Client: Which surface of the target, the bacterial DUF6194 domain-containing protein, does this minibinder cover? Here are the two chains.
Target sequence: MNLKKAKVMTSPDVAAIATYLTAPPYHAEVTEALSALFFFAPPDARQPADHRRPFATLVISDDHDAASDLNRPGVFRLNIGVGRSTFQQLFAGEQPQAFTALDTLMPHPVYAGAHWVCVLNPSTATFDRLGPLLDEAYQMAKARLARKQTLG
Starting binder sequence: PRRRYSAEDVRRAVSEFFRAVMGASDDDDDDDDWDRAVREAAGSLLREVDPDDPELRESVRRLLAALLGPDQ

Folding the sequences together gives this model.
């Protein structure tokens, strides 16, 4: 409800997004590896120590794939692992012409089949709209960890 | 004989590793298959990395520990 005080920033950078995801309510655990940040739902005391799949990643190089041309100074890609229903509602079969546009929600250029979506350098307005997607990805990751506990 | 190390082979192996990590559909609840695929892709990547480049090797191991838990 309270505004994010526009005076703080007009577009979040990698550090600001990482701070957002590691703060409440997500308390995401972050791993830096292979020129990317990987964000995991934290296990609780009754869950295995492993995090399984990340629910979001921040990528700053073309080491993973070259579809978004991340060699441009200051360009990064935020990836979010949503569910199939949400993915289909967002895009309805639409395909972008290119995967290099900034501030544009797109299917992930490589992992759309696993329902990953992405945005390069989101504006504050776009990032605020990503909130429900991040919430969904996080809850799916938490549910996956909880299911693993109950299969014992 | 010493293995020659190729930046192209490393890039391809990194791409295959991320395909294993990120590419499984959430509709598939076969977590043991995911674990196996991730470990196999990581092993393949580690075989492509120049032994004199420990930074990349440590990155792969660090990510594996986050995905699958610390080595016991």
């Amino acid at each position: 409800m309270n505004l994010k005080k526009a005076k703080v920033m007009t577009s979040p950078d990698v550090a600001a997004i990482a701070t957002y995801l590691t703060a409440p309510p997500y308390h995401a655990e972050v791993t830096e590896a292979l020129s990317a940040l990987f964000f995991f739902a934290p296990p609780d005391a009754r869950q295995p120590a492993d995090h399984r799949r990340p629910f979001a990643t921040l990528v700053i190089s073309d080491d993973h794939d070259a579809a978004s041309d991340l060699n441009r100074p200051g360009v990064f890609r935020l990836n979010i692992g949503v569910g199939r229903s949400t993915f289909q509602q967002l895009f309805a079969g639409e395909q972008p012409q290119a995967f290099t546009a900034l501030d544009t929600l797109m299917p992930h250029p490589v992992y759309a089949g696993a329902h990953w979506v992405c945005v390069l350098n989101p504006s504050t307005a776009t990032f605020d709209r990503l909130g429900p997607l991040l919430d969904e990805a996080y809850q799916m990751a938490k549910a996956r960890l909880a299911r693993k506990q109950t299969l014992g | 004989p010493r293995r020659r190390y190729s930046a192209e082979d490393v890039r391809r192996a990194v791409s295959e590793f991320f395909r294993a990590v990120m590419g499984a559909s959430d509709d598939d609840d076969d977590d043991d298959d995911w674990d196996r695929a991730v470990r196999e892709a990581a092993g393949s990547l580690l075989r492509e990395v120049d032994p004199d480049d420990p930074e990349l090797r440590e990155s792969v191991r660090r990510l594996l520990a986050a995905l699958l838990g610390p080595d016991q």

Consultant: It covers a face built from strands, nearby loops and a helix close to the target's C-terminus. Part of that face is nonpolar: the target's Leu34, Ala33, Phe38 and Phe40 meet binder helices 1 and 3. Helix 1 also sends Met22 to the target's Thr57, Tyr111 and Trp116. The rest is strongly basic, with the target's Arg53 and Arg144 facing the binder's acidic loop and helix 2. No assay stands behind any of this: the structures, like every effect on binding, are a model's predictions.

Client: Start with helix 2. Does Trp34→Glu weaken or strengthen binding to the target?

Consultant: Neither; it's predicted to hold steady, so the parent stays as it is. Trp34 lies against the target's Arg53. Glu34 gives up that aromatic contact, but forms a salt bridge with the target's Arg144 and a backbone hydrogen bond to Arg53. The binder's Asp35 also gains a salt bridge with Arg53. A negative charge suits this basic patch, which may offset the lost ring.

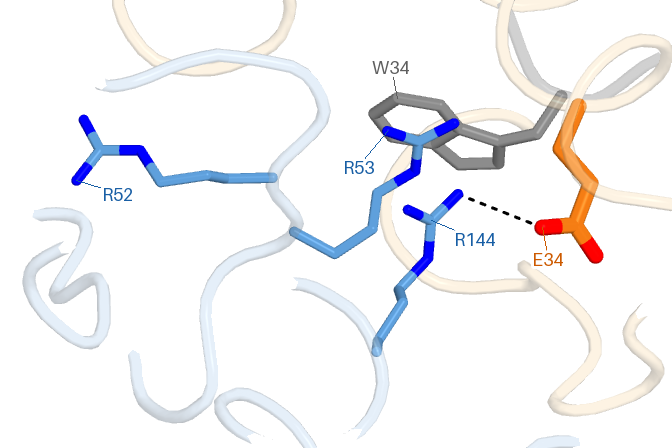
Trp34→Glu with the target's Arg52, Arg53 and Arg144; the old side chain is gray, the new one orange and the target's residues blue. Only one of the repeated predictions is pictured each time, with dashes for its possible hydrogen bonds; some don't hold up in repeat predictions, and the text doesn't count them.

Client: Next, helix 3. Does Leu67→Asp reduce binding to the target?

Consultant: Yes, the predicted loss is large, and the parent is kept. Leu67 rests on the target's Phe40, while its backbone pairs with that of the target's Arg52. With Asp67 the model finds no placement it can trust, so there are no new contacts to read. The likely reason is that a charged side chain is poorly suited to a spot beside Phe40.

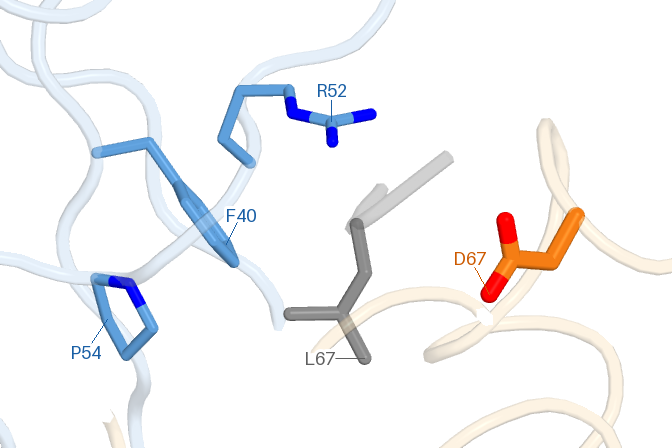
Leu67→Asp laid onto the earlier design's pose, near the target's Phe40, Arg52 and Pro54.

Client: In the acidic loop, after Asp27→Glu, how well does this binder bind?

Consultant: Probably about as well as before, so the parent doesn't change. Asp27 only grazes the target's Arg84 and His115. The longer Glu27 settles against Arg84 with its charge unchanged, but no salt bridge appears. That may be why the extra reach brings no predicted gain.

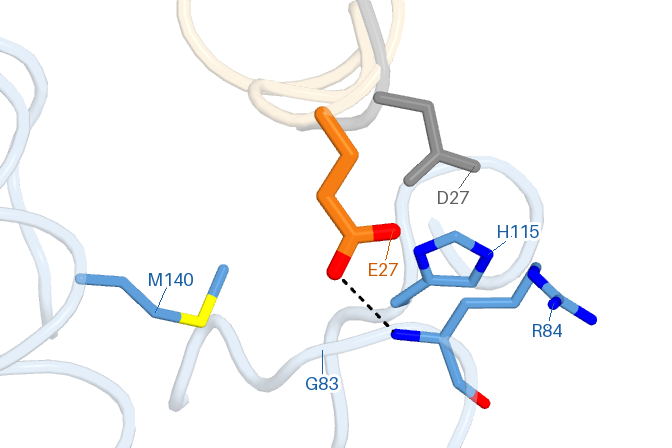
Asp27→Glu with the target's Gly83, Arg84, His115 and Met140.

Client: Back to helix 3. Does Leu63→Lys weaken or strengthen binding to the target?

Consultant: It weakens it, by a wide margin in the prediction, and the parent stands. Leu63 covers the target's Ala33 and Phe38; Lys63 keeps only Ala33. Nearby, the binder's Arg62 loses its side-chain hydrogen bond to the backbone of the target's Glu32, and Ala66 comes away from Phe40. A positive charge probably sits badly in this nonpolar patch.

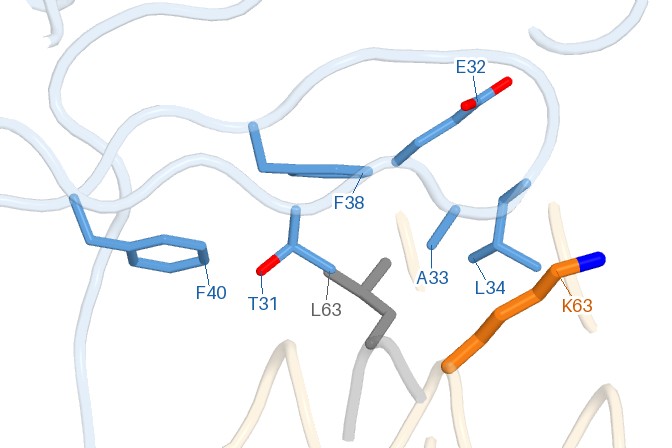
Leu63→Lys with the target's Thr31, Glu32, Ala33, Leu34, Phe38 and Phe40.

Client: On helix 1, does Arg19→Gln reduce binding to the target?

Consultant: No, binding is predicted to hold, and the parent carries on. Arg19 reaches the target's Tyr111 through a backbone hydrogen bond. Gln19 keeps that bond and adds side-chain contact with Tyr111. Elsewhere, the binder's Ser15 loses its hydrogen bond to the backbone of the target's His64, and Met22 loses Thr57. Since the bond at position 19 comes from the backbone, changing the side chain may cost little.

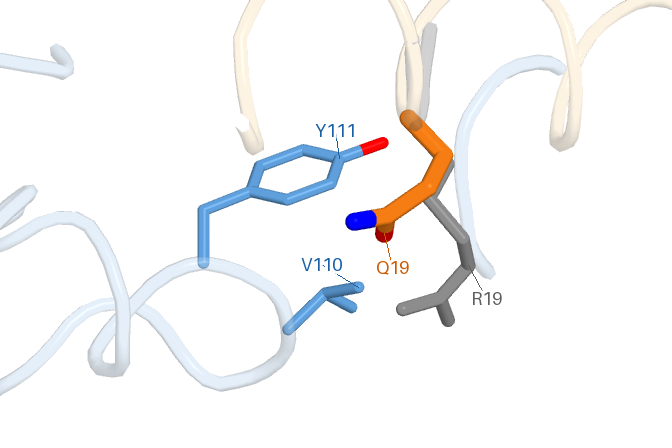
Arg19→Gln with the target's Val110 and Tyr111.

Client: What if position 63 is simply made smaller? After Leu63→Ala, how well does this binder bind?

Consultant: Probably about as well as before, with no change of parent. Ala63 barely reaches the target's Thr31, Ala33 and Leu34, so the contact with Phe38 is gone, and Met22 again loses Thr57. Losing Leu63's bulk therefore seems tolerable. Set beside the Lys63 result, this suggests that charge matters more here than lost contact.

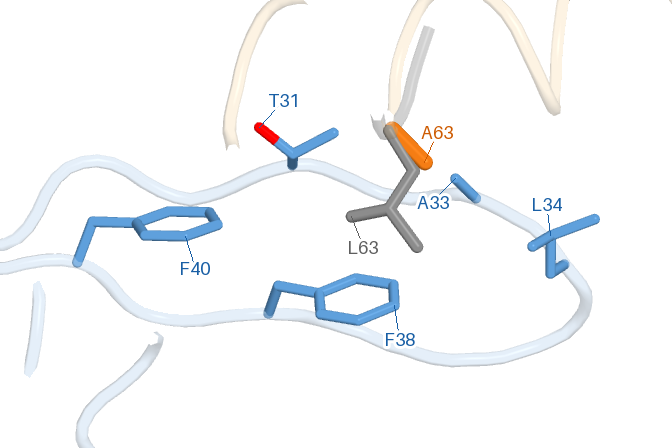
Leu63→Ala with the target's Thr31, Ala33, Leu34, Phe38 and Phe40.

Client: And the same at position 67: does Leu67→Ala weaken or strengthen binding to the target?

Consultant: Neither; the model expects it to stay level, and the parent remains. Ala67 still touches the target's Phe40, and its backbone pairs with both His51 and Arg52. The binder's Leu63 also moves onto Phe40. A small nonpolar side chain seems to be enough here.

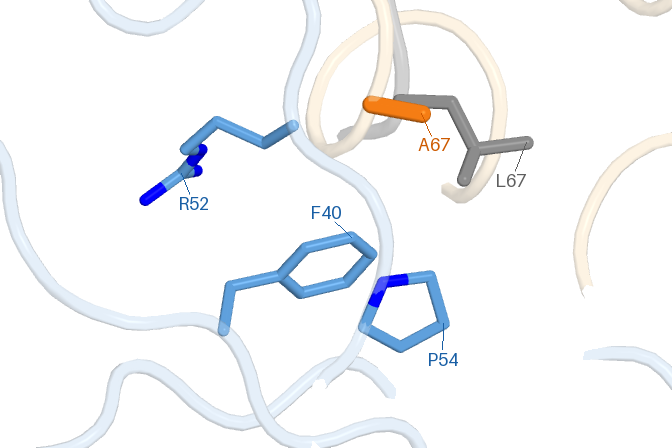
Leu67→Ala with the target's Phe40, Arg52 and Pro54.

Client: Near the start of helix 1, does Arg11→Lys reduce binding to the target?

Consultant: No, predicted binding holds, and the parent is retained. Arg11 and Lys11 both carry a positive charge, and both just skim the target's Asp63. The binder's Ser25 picks up a backbone hydrogen bond to Arg53, with no clear benefit. Swapping like for like at the rim would be expected to change little.

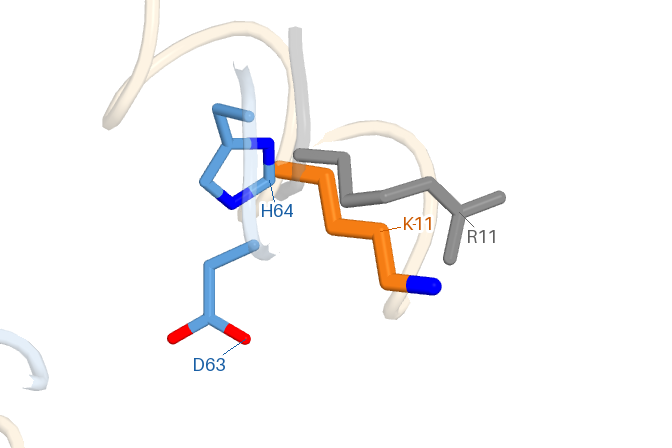
Arg11→Lys with the target's Asp63 and His64.

Client: Position 67 once more, now with a ring. After Leu67→Tyr, how well does this binder bind?

Consultant: Probably far less well than before, so the parent is unchanged. Tyr67 keeps the backbone pairing with the target's His51 and Arg52 but loses Phe40. Other binder residues slip too: Phe17 leaves Leu34, Met22 leaves Thr57 and Asp26 leaves Met140. The larger, partly polar side chain may not fit the space that Leu or Ala fills.

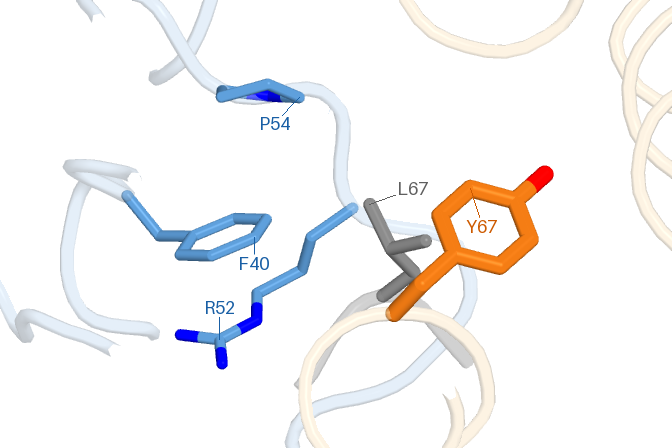
Leu67→Tyr with the target's Phe40, Arg52 and Pro54.

Client: In the middle of helix 1, does Phe18→Met weaken or strengthen binding to the target?

Consultant: It's predicted to strengthen it, and this version becomes the new parent. Phe18 touches the target's Leu34, Phe38 and His64; Met18 keeps the last two. The binder's Arg19 trades its backbone hydrogen bond to Tyr111 for contact with Val110, and Asp31 gains a salt bridge with Arg144. Met is still nonpolar but has no ring, which may suit this spot better. The contacts alone don't settle the reason.

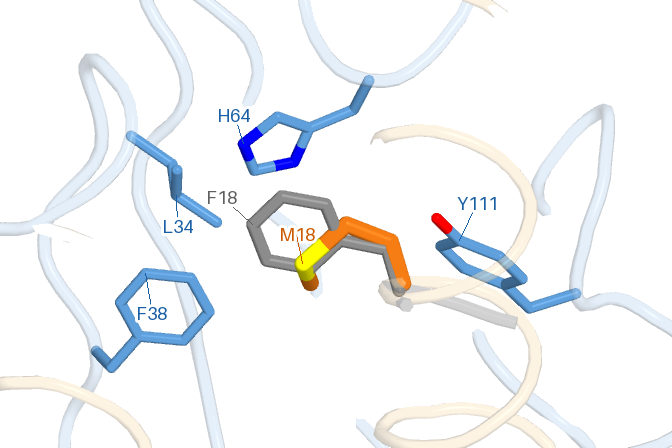
Phe18→Met with the target's Leu34, Phe38, His64 and Tyr111.

Client: From that parent, one turn earlier on helix 1: does Val14→Ser reduce binding to the target?

Consultant: Yes, a reduction is predicted, and the Met18 parent stays. Val14 packs against the target's His64, whereas Ser14 hardly touches Asp63 or His64. Farther off, Arg19 loses Val110, and Asp31 loses both His51 and its salt bridge with Arg144. Ser is smaller and more polar, so it probably makes a weaker nonpolar contact.

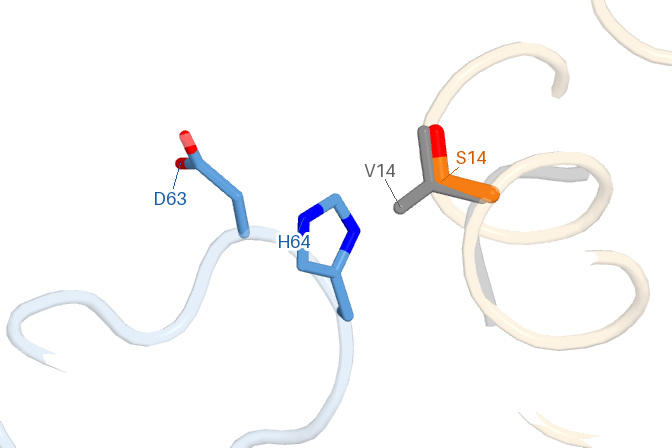
Val14→Ser with the target's Asp63 and His64.

Client: On helix 3, after Ala66→Ser, how well does this binder bind?

Consultant: Probably about as well as before, leaving the parent in place. Ala66 sits on the target's Thr31 and Phe40 and makes a backbone hydrogen bond to Arg52. Ser66 keeps all of that and adds a side-chain hydrogen bond to Thr31. The extra bond may be offset by the cost of taking a polar group out of water.

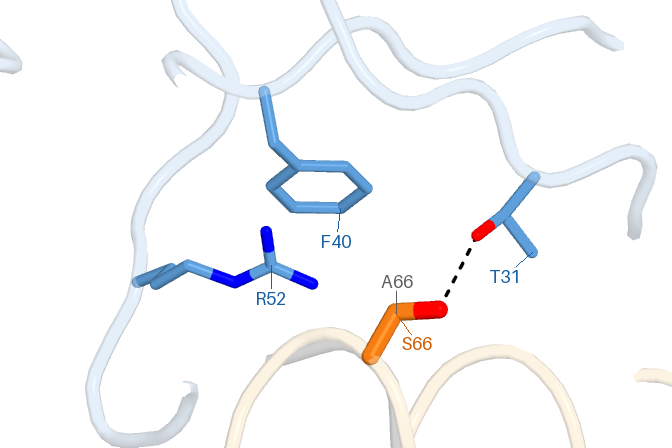
Ala66→Ser with the target's Thr31, Phe40 and Arg52.

Client: In the loop, does Asp26→Gln weaken or strengthen binding to the target?

Consultant: It strengthens it, according to the prediction, and Gln26 joins Met18 in the parent. In the previous parent, Asp26 only brushes the target's Arg84 and Met140. Gln26 hydrogen-bonds through its side chain to the backbone of Arg53 and Pro54, makes a backbone hydrogen bond to Arg147, and packs on Arg53, Met140 and Ala141. A longer, neutral, polar side chain appears to suit this spot, where Asp26 makes no salt bridge to lose.

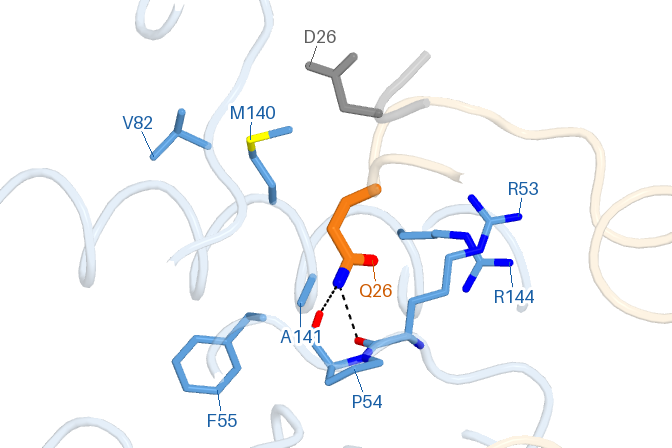
Asp26→Gln with the target's Arg53, Pro54, Phe55, Val82, Met140, Ala141 and Arg144.

Client: Two residues earlier in the loop, does Ala24→Asp reduce binding to the target?

Consultant: Yes, the model expects weaker binding, and the parent is kept. Ala24 packs on the target's Arg53; Asp24 merely grazes Ala114. The binder's Ser25 loses its backbone hydrogen bond to Arg53, and Gln26 loses its side-chain bond to Arg53's backbone. Asp27 does gain a salt bridge with Arg84, but that evidently doesn't make up for it. The added charge finds no partner of its own, which may be part of the problem.

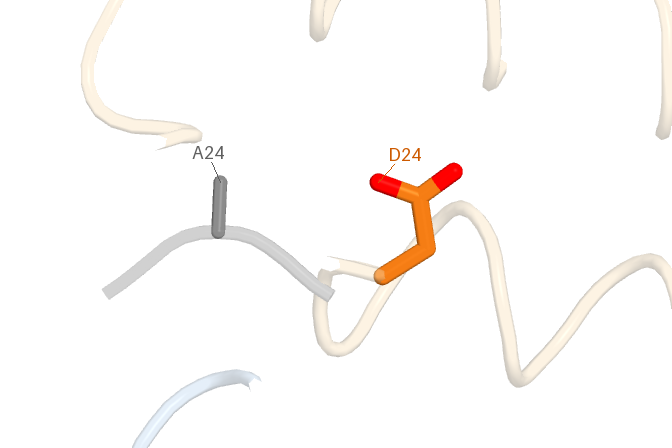
Ala24→Asp with the old binder laid onto the new pose; no target residue is close enough to be drawn.

Client: Near the end of helix 1, after Val21→Ile, how well does this binder bind?

Consultant: Probably about as well as before, so the parent holds its place. Val21 barely meets the target's Pro54, while the larger Ile21 packs on it. Val14 regains His64 and Leu63 regains Ala33, but Ala24 loses Arg53. Both side chains are nonpolar, and the small gain in size may simply be balanced by that loss.

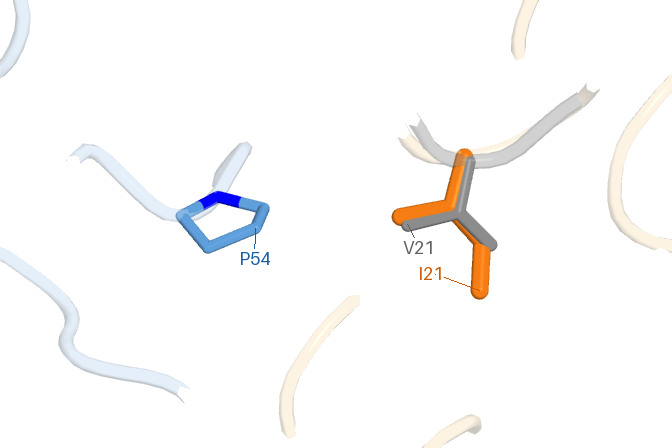
Val21→Ile with the target's Pro54.

Client: Position 67 again, with a ring but no hydroxyl: does Leu67→Phe weaken or strengthen binding to the target?

Consultant: It weakens it, and the predicted drop is large; the parent stays. Yet Phe67 touches more of the target than Leu67 does, reaching Phe38, Phe40 and Pro54 while keeping the backbone pairing with His51 and Arg52. Arg19, Met22 and Ala24 each lose a contact, but these changes don't clearly explain so large a drop. The ring's bulk is a plausible cause, in line with Tyr67.

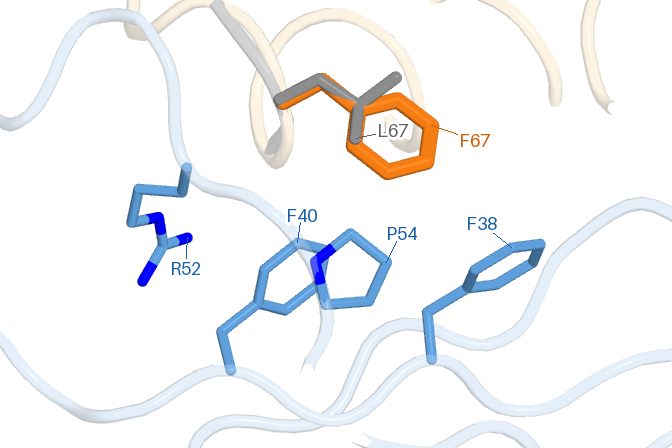
Leu67→Phe with the target's Phe38, Phe40, Arg52 and Pro54.

Client: On helix 1, does Ser15→Ala reduce binding to the target?

Consultant: No, binding is predicted to hold, and the parent is unchanged. Ser15's side chain hydrogen-bonds to the backbone of the target's His64. Ala15 can't do that and only skims Asp63 and His64. The bond seems to add little overall, perhaps because Ser gives up water to make it.

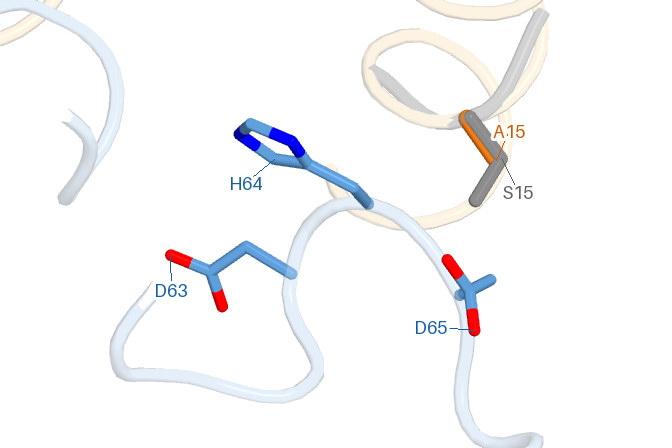
Ser15→Ala with the target's Asp63, His64 and Asp65.

Client: So which design comes out on top?

Consultant: The parent carrying Phe18→Met and Asp26→Gln. It's predicted to bind far better than the starting design.
Final binder sequence: PRRRYSAEDVRRAVSEFMRAVMGASQDDDDDDDWDRAVREAAGSLLREVDPDDPELRESVRRLLAALLGPDQ

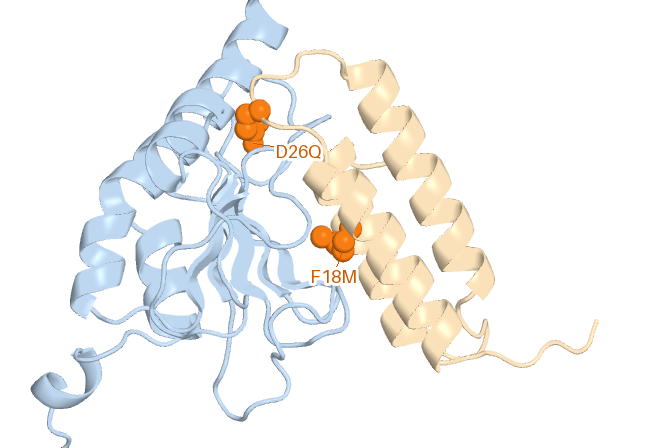
The whole final complex, with the target pale blue, the binder pale orange and the side chains that differ from the start shown as orange spheres.

Client: What does this target want from a binder?

Consultant: The predictions favor a nonpolar core on helices 1 and 3. At position 67, use Leu or Ala beside the target's Phe40, and avoid Asp, Tyr and Phe. Position 63 accepts Leu or Ala but not Lys. Position 18 favors Met over Phe, and position 14 favors Val over Ser. Met22 makes several contacts, but no swap tests it.

In the loop, position 26 favors Gln, which can reach the backbone of the target's Arg53 and Pro54, while position 24 should stay small and uncharged. Acidic residues suit the basic patch around Arg53, Arg144 and Arg147 when they find a partner, as Asp31 does in the final model. Even so, Ala24→Asp shows that adding negative charge isn't enough by itself.

Positions 11, 15, 19, 21, 27, 34 and 66 look tolerant of the single swaps tried. That says nothing about other side chains there, or about combining those swaps. And a new contact isn't proof of a better binder: Phe67 gains several and is still predicted to do far worse.